# Mutating a nanobody against an archaeal DUF309 protein

The target is a DUF309 domain-containing protein from Archaea, and the sequence here may cover just one domain of it. The binding site is mostly helical, with acidic side chains beside a patch of histidines and hydrophobic residues, and a loop near the N-terminus also takes part.

Target sequence: MAPLGMSDDELWRAALRHHNACDYHEAHELFEDLWLELGNRADKDIVQALAQADALAVHLETGNLRAAQRLMRQLPQLAAALPDAWRGAELRPLREWVGTVGATIPPQGDVPPAERRPPPSIGERSG

Starting nanobody: QVQLQESGGGLVQPGGSLRLSCTASESIFEFKSVGWYRQISGKERELVARISRLMDSADYSDSVKGRFTITRDNTKNTVYLQMNSLKRGDTAVYYCNARIFRGGRNQEIWGQGTQVTVSS

In silico complex, binder last:
């Protein structure tokens, strides 16, 4: 029997679990899957910011400066537009992390980042 | 149905260059990844190079790093593989591959392949 497809909610929850487990590559893949399924531009922009924040985490871990620099052409604007909360999750710490880490990545050139910093966990919104 | 069409294969001498093209029947902007695999006679297909969309990165096998370059042109729905400093060991059928996510499932799409032969 062919496996059933994952719903948007299942993708969202799985992506959060992997992100919070520091499995940034897998979290990125699941956020990208969700991004592909969503039809609403505003929702897609939110999920793109999340997917690319995790991609940035991967590139910083692996030392891929060129990929990190390419992400920084679009990611800061996407992250700045993140709401404080979405789908029951608090997003402000991630927005702040992108802003802080982005300041350490030169927009061009071969100088490696001064330090690697992992993104914060994405917690549930209270009440 | 997404279809992939390769072109640009052929016969080339060692040290030479070729550029492969892969054109998709729909926009490649939303593909998870698109790239190239090759099958050397008697062996299984192996990754050569792949562009991942939101990761904004390119992955290369160790055997081609520094010699091959993958690029994309979203306006033509085409992915290119520039192959420089070709070696006899690069002789293979080269296949375009795309990964997409639709209906909650991952899917892989393959082209029919284009032969690259490196021989003097």
């Amino acid at each position: 029997m062919a496996p059933l497809g994952m719903s948007d909610d299942e993708l969202w929850r799985a992506a959060l679990r992997h992100h919070n487990a520091c499995d940034y590559h897998e979290a990125h893949e699941l956020f990208e899957d969700l991004w592909l399924e969503l039809g609403n531009r505003a929702d897609k922009d939110i999920v793109q910011a999340l997917a690319q924040a995790d991609a940035l985490a991967v590139h910083l871990e692996t030392g891929n400066l060129r990929a990190a620099q390419r992400l920084m052409r679009q990611l800061p604007q996407l992250a700045a537009a993140l709401p404080d909360a979405w789908r029951g999750a608090e997003l402000r710490p991630l927005r702040e992390w992108v802003g802080t880490v982005g300041a350490t990545i030169p927009p061009q050139g071969d100088v490696p980042p001064a330090e690697r910093r992992p993104p914060p966990s994405i917690g549930e919104r209270s009440g | 149905q997404v279809q992939l069409q390769e072109s640009g294969g052929g016969l080339v001498q060692p040290g030479g260059s070729l550029r492969l093209s892969c054109t998709a029947s729909e926009s490649i902007f939303e593909f998870k990844s698109v790239g190239w695999y090759r099958q050397i006679s008697g062996k299984e297909r192996e990754l050569v190079a792949r562009i991942s969309r939101l990761m904004d990165s390119a992955d290369y096998s160790d055997s081609v790093k520094g010699r091959f370059t993958i690029t994309r042109d979203n306006t033509k729905n085409t992915v290119y593989l520039q192959m420089n400093s070709l070696k006899r060991g690069d002789t293979a059928v080269y296949y375009c591959n795309a990964r997409i996510f639709r209906g909650g499932r991952n899917q892989e799409i393959w082209g029919q392949g284009t032969q690259v032969t490196v021989s003097s």

All structures and binding effects here are computed predictions, and none is an experimental finding. Residues are numbered sequentially along each chain, without an antibody numbering scheme.

The starting nanobody uses all three binding loops. In CDR1, K32 forms salt bridges with target E29 and D33. In CDR2, L54, M55 and D56 lie against the target's helices. In CDR3, F101 rests on target L11, D33 and E37, while G103 and G104 make backbone hydrogen bonds. Each round tests one mutation on the running best, which is initially this design.

## Round 1: D56->E

Binder D56 sits against target L71 and makes a backbone hydrogen bond to R70. The short version for D56->E: much better predicted binding.

E56 keeps the L71 contact, though the hydrogen bond is absent from this model. The longer acid may sit more comfortably near the target's positive R70, but the contacts don't explain the gain. E56 is carried forward.

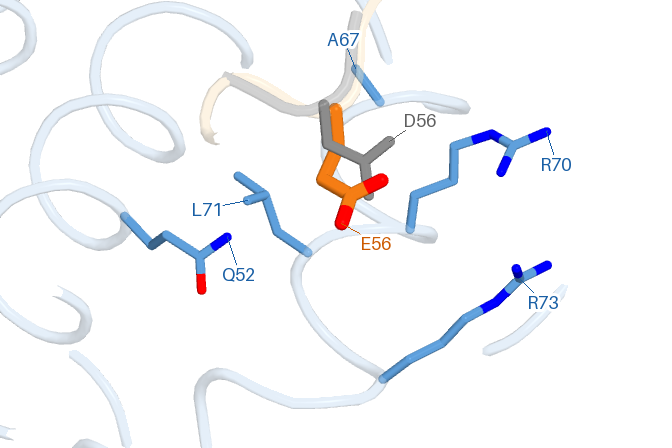
D56->E near target R70 and L71, with the old side chain in gray, the new one in orange and target residues in blue. Each close-up shows one of several predicted models, with close polar atoms joined by dashes; the description keeps to bonds found in a majority of the models.

## Round 2: M55->N

Next door in CDR2, M55 nestles against target H28, A55, V58 and H59, with a backbone hydrogen bond to H59. It seems that M55->N, placed in the running best, is very unfavorable to predicted binding.

The variant has no reliable modelled pose. Asparagine is shorter and more polar, so it probably cannot fill the space that methionine occupies. M55 stays.

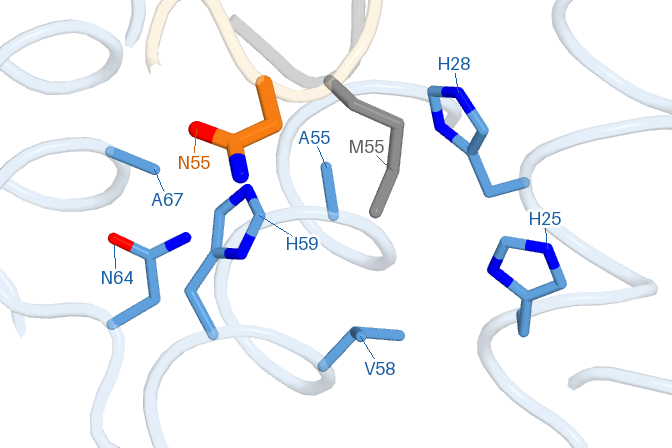
M55->N, laid onto the earlier design's pose, among target H28, A55, V58 and H59.

## Round 3: R53->T

R53, also in CDR2, only grazes target E32 and W35. Consider R53->T, which tends to leave predicted binding alone.

T53 still brushes E32, and binder F29 picks up a contact with target W35. Despite the nearby acid, the arginine's charge apparently contributes little. The running best keeps R53.

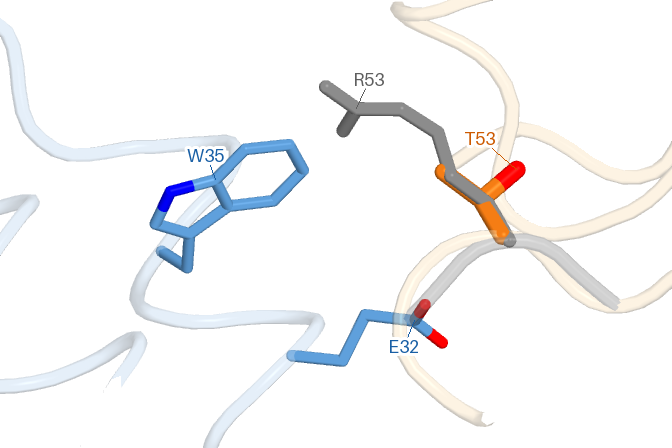
R53->T beside target E32 and W35.

## Round 4: S57->L

CDR2's S57 makes only glancing contact with target H59, N64 and A67. The short version for S57->L: much worse binding is expected.

The nanobody can no longer be placed on the target with confidence. One possibility is that a branched leucine needs more room than this spot offers. Serine remains.

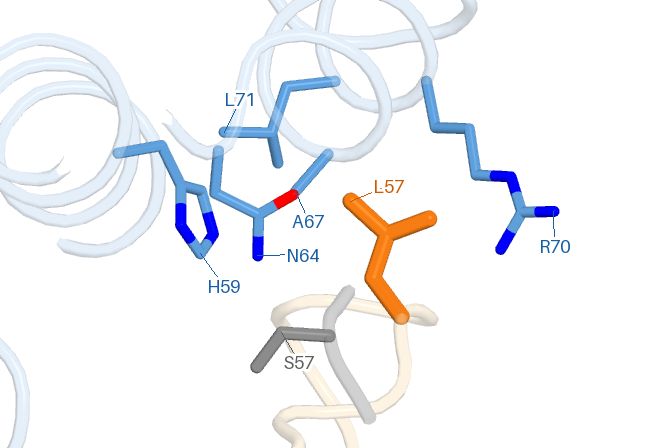
S57->L near target H59, N64 and A67.

## Round 5: L54->M

L54 in CDR2 leans on target E32, W35 and Q48, and makes backbone hydrogen bonds to E32 and Q52. It seems that L54->M is favorable to binding in the model.

M54 holds that packing and the bond to Q52, though not the bond to E32, and now also presses against target H28, A51 and Q52. Binder E30 gains a contact with target L36. Methionine's longer, unbranched chain probably follows this surface more closely than leucine can. M54 joins the running best.

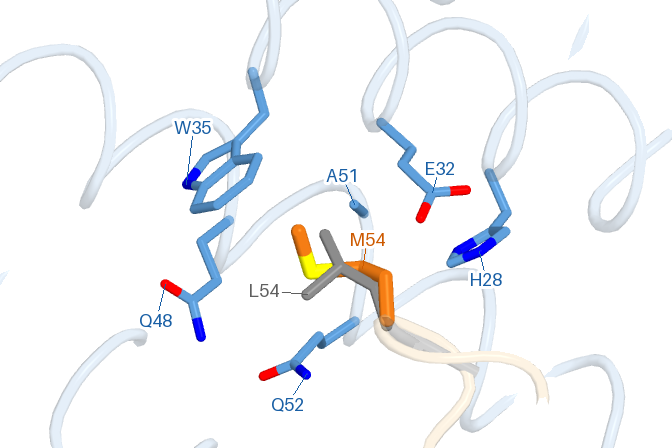
L54->M among target H28, E32, W35, Q48, A51 and Q52.

## Round 6: M55->Y

This mutation puts an aromatic ring where binder M55 meets target H28, A55, V58 and H59. Consider M55->Y, which is predicted to worsen binding sharply.

Y55 trades target V58 for H25. Binder S52, E56 and S57 gain contacts, but binder E30, K32 and M54 lose their packing against target L36, E32 and H28, respectively. The rigid ring may shift the whole interface, and the new contacts apparently don't compensate. M55 is kept.

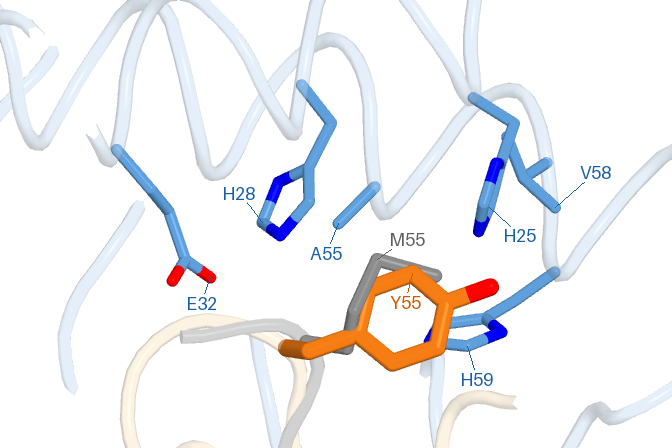
M55->Y near target H25, H28, A55, V58 and H59.

## Round 7: R105->V

In CDR3, R105 lies against target L4 and hydrogen-bonds to the backbone of P3. The short version for R105->V: about the same predicted binding.

V105 gives up those interactions and rests on P3 instead. This end of the target may be flexible enough that neither arrangement is worth much more than the other. R105 stays.

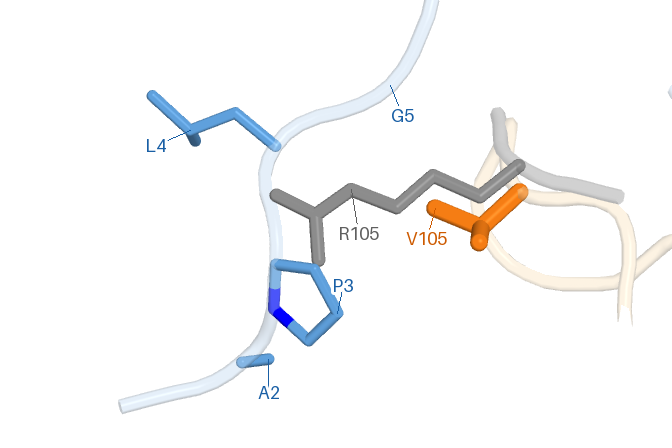
R105->V alongside target A2, P3, L4 and G5.

## Round 8: S57->G

Binder S57 skims target H59, N64, A67 and R70, and glycine removes its side chain. It seems that S57->G, placed in the running best, is highly unfavorable to predicted binding.

G57 no longer reaches N64. Binder M54 loses target H28 and A51, and binder E30 loses target L36. Glycine's extra backbone freedom may loosen CDR2. The mutation is dropped.

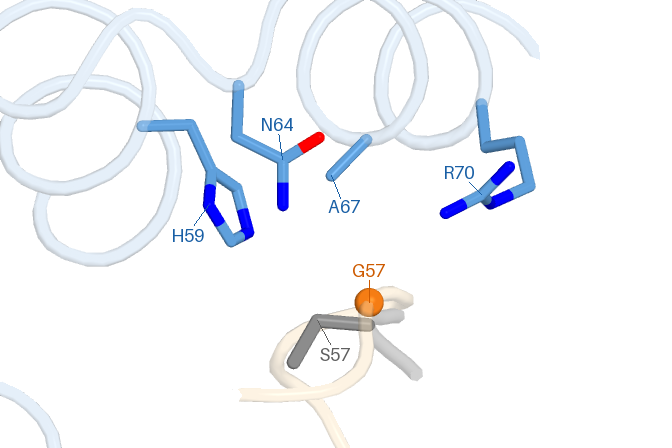
S57->G near target H59, N64, A67 and R70.

## Round 9: G104->P

G104 in CDR3 shares a backbone-to-backbone hydrogen bond with target M6. Consider G104->P, which is expected to weaken binding greatly.

No dependable pose emerges. Proline has no backbone NH to donate and restricts the shape of a loop, and either feature could disrupt the pairing with M6. G104 remains.

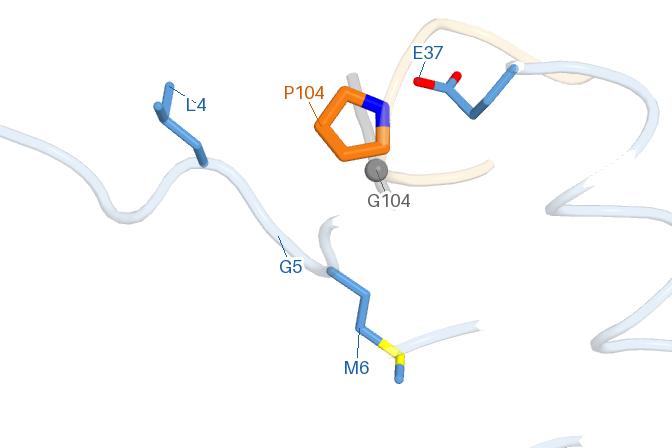
G104->P, laid onto the earlier design's pose, by target L4, G5, M6 and E37.

## Round 10: S57->K

Here a long, positive side chain replaces binder S57, which lightly touches target H59, N64, A67 and R70. The short version for S57->K: a large predicted loss of binding.

K57 settles against H59, and binder G103 gains a backbone hydrogen bond to target E37. However, binder E30 loses target L36, and binder N106 loses its hydrogen bond to target D33. Lysine's bulk, or its charge near target R70, may be responsible. S57 stays.

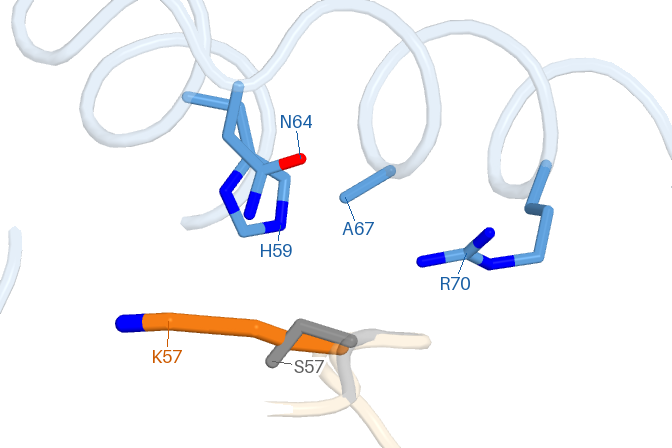
S57->K beside target H59, N64, A67 and R70.

## Round 11: N106->R

In the running best, CDR3's N106 hydrogen-bonds to target D33. It seems that N106->R is favorable to predicted binding.

R106 lies against D33 and forms salt bridges with it and with target E26. Binder K32 also gains a salt bridge to target E32. Arginine's reach and positive charge plausibly suit this row of acids along a helix better than a short, neutral amide does. R106 is carried forward with E56 and M54.

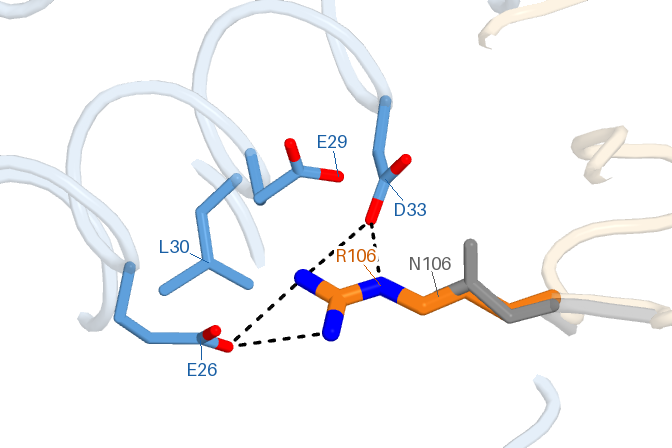
N106->R facing target E26, E29, L30 and D33.

## Round 12: F101->N

The ring of F101, in CDR3, covers target L11, D33 and E37. Consider F101->N, which worsens computed binding substantially.

N101 hydrogen-bonds to E37 and touches target L36, but leaves L11 and D33. Binder E30 loses target L36, binder M54 loses target H28, and binder K32's salt bridge to target E32 breaks. A hydrogen bond is probably poor compensation for a broad hydrophobic face. F101 is kept.

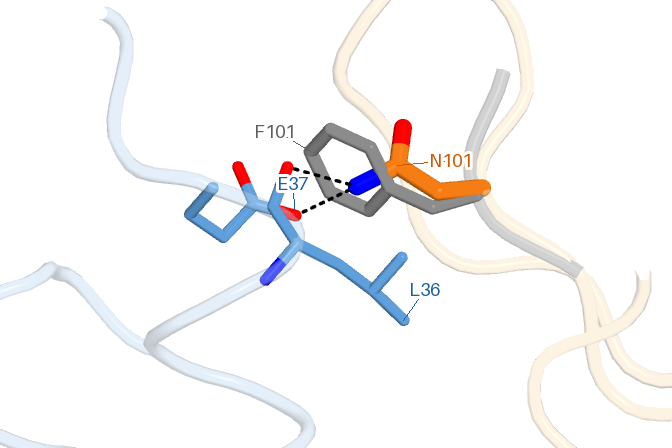
F101->N near target L36 and E37, with the old binder laid onto the new pose.

## Round 13: M54->N

Binder M54 fits among target H28, E32, W35, Q48, A51 and Q52. The short version for M54->N: binding is expected to be much worse.

The pose is too uncertain to read contacts from. As at binder position 55, asparagine is probably too short and polar to replace methionine's packing. M54 remains.

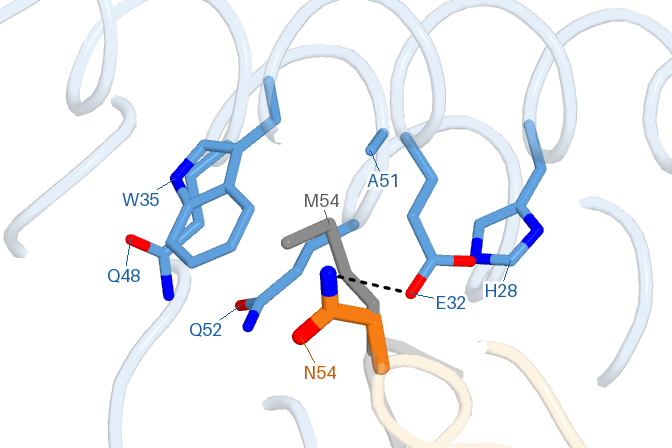
M54->N among target H28, W35, Q48, A51 and Q52.

## Round 14: K32->R

K32 in CDR1 forms salt bridges with target E29, E32 and D33, hydrogen-bonds to E29's backbone, and lies along E32 and L36. It seems that K32->R, placed in the running best, is strongly unfavorable to modelled binding.

R32 preserves most of this but lacks the salt bridge to E32. Binder E30 and M54 also lose target L36 and A51, respectively. Since the charge is unchanged, shape is the likely issue: lysine's compact tip may fit between the acids better than arginine's wide, flat one. K32 stays.

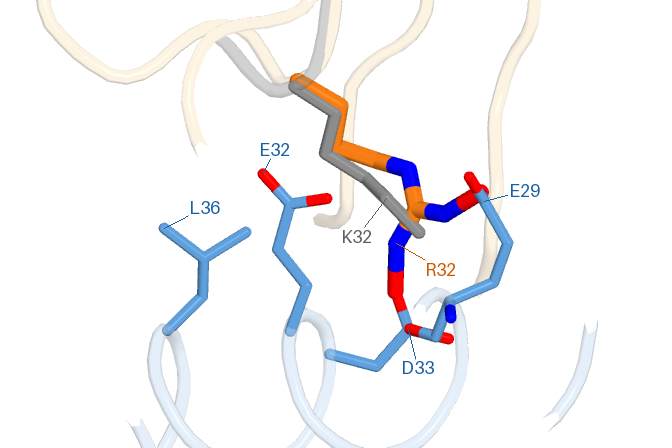
K32->R facing target E29, E32, D33 and L36.

## Round 15: M55->E

This mutation places an acid where binder M55 contacts target H28, A55, V58 and H59. Consider M55->E, which tends to worsen predicted binding.

E55 leaves those partners and only brushes target Q52 and L71. Binder E30, K32 and M54 lose interactions too. Glutamate is close to methionine in length, so the cost of burying a charge is a plausible cause. The running best keeps M55.

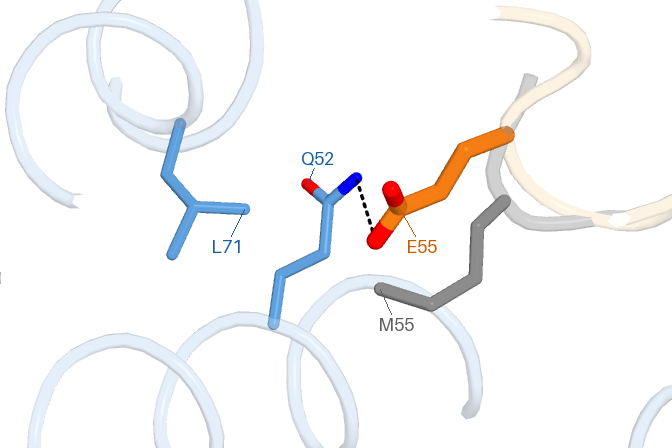
M55->E near target Q52 and L71, with the old binder laid onto the new pose.

## Round 16: M54->R

Binder M54 touches the target's acidic E32, along with H28, W35, Q48, A51 and Q52. The short version for M54->R: binding is predicted to be far weaker.

R54 makes a salt bridge with E32 but stops packing against A51 and Q52. Binder K32 loses its own bridge to that acid, and binder E30 loses target L36. Arginine appears to take over an existing partner while fitting the surface less well. M54 is retained.

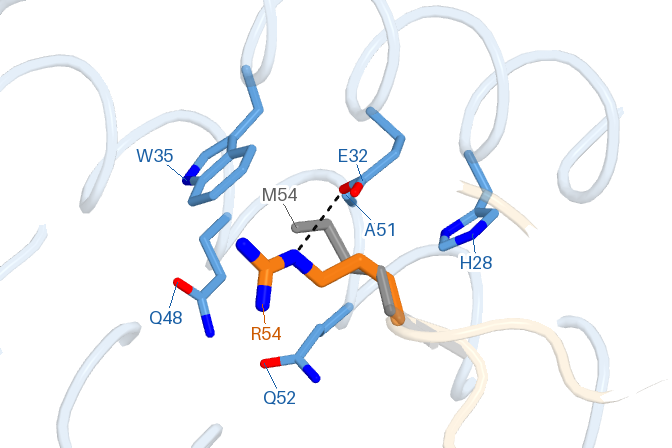
M54->R among target H28, E32, W35, Q48, A51 and Q52.

## Round 17: S57->G

This mutation recurs with R106 now in the binder, where S57 still grazes target H59, N64, A67 and R70. It seems that S57->G is again very unfavorable to predicted binding.

G57 keeps only faint contact with A67 and R70, and binder K32 loses its salt bridge to target E32. The losses elsewhere differ from round 8, but both results fit a role for serine in holding CDR2's shape. S57 stays.

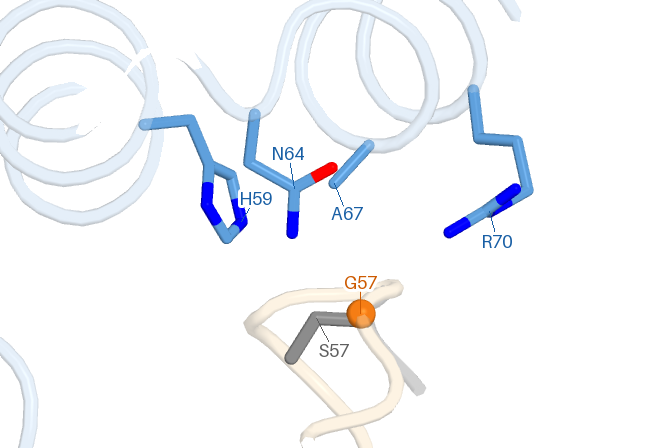
S57->G alongside target H59, N64, A67 and R70.

## The resulting design and what this target wants

The overall best design carries L54->M, D56->E and N106->R. It is predicted to bind far better than the starting nanobody, and its interface is modelled with confidence.

Final nanobody: QVQLQESGGGLVQPGGSLRLSCTASESIFEFKSVGWYRQISGKERELVARISRMMESADYSDSVKGRFTITRDNTKNTVYLQMNSLKRGDTAVYYCNARIFRGGRRQEIWGQGTQVTVSS

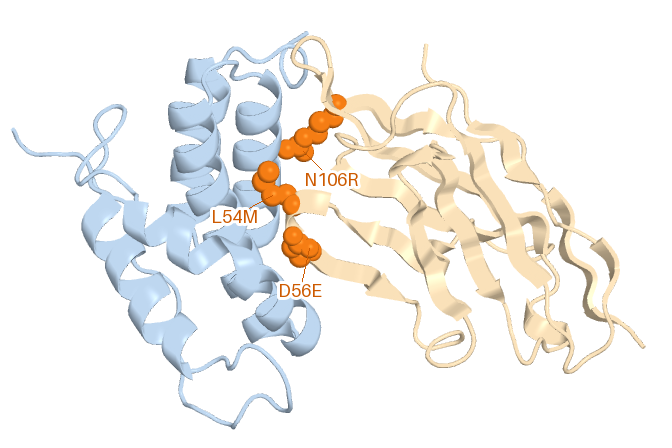
The whole final complex, with the target in pale blue, the binder in pale orange and binder M54, E56 and R106 as orange spheres.

In CDR2, the predictions favor flexible hydrophobic side chains at positions 54 and 55. Binder M54 fits against target H28, W35 and A51, and binder M55 against target A55, V58 and H59. Glutamate is preferred to aspartate at binder position 56, although its final contacts with target R70 and L71 match those of the original residue. Position 57 does best as a small serine, despite touching so little.

Facing the target's acidic E26, E29, E32 and D33, the predictions favor positive charge of a suitable shape: lysine at binder position 32 and arginine at 106. CDR3 also does better with aromatic F101 against target L11, and with G104 pairing with the backbone of target M6. Binder positions 53 and 105 look more forgiving, though each was tested with only one substitution.

The changes to avoid in the binder, on these predictions, are polar or charged residues at 54 and 55, tyrosine at 55, larger residues or glycine at 57, arginine at 32, asparagine at 101 and proline at 104.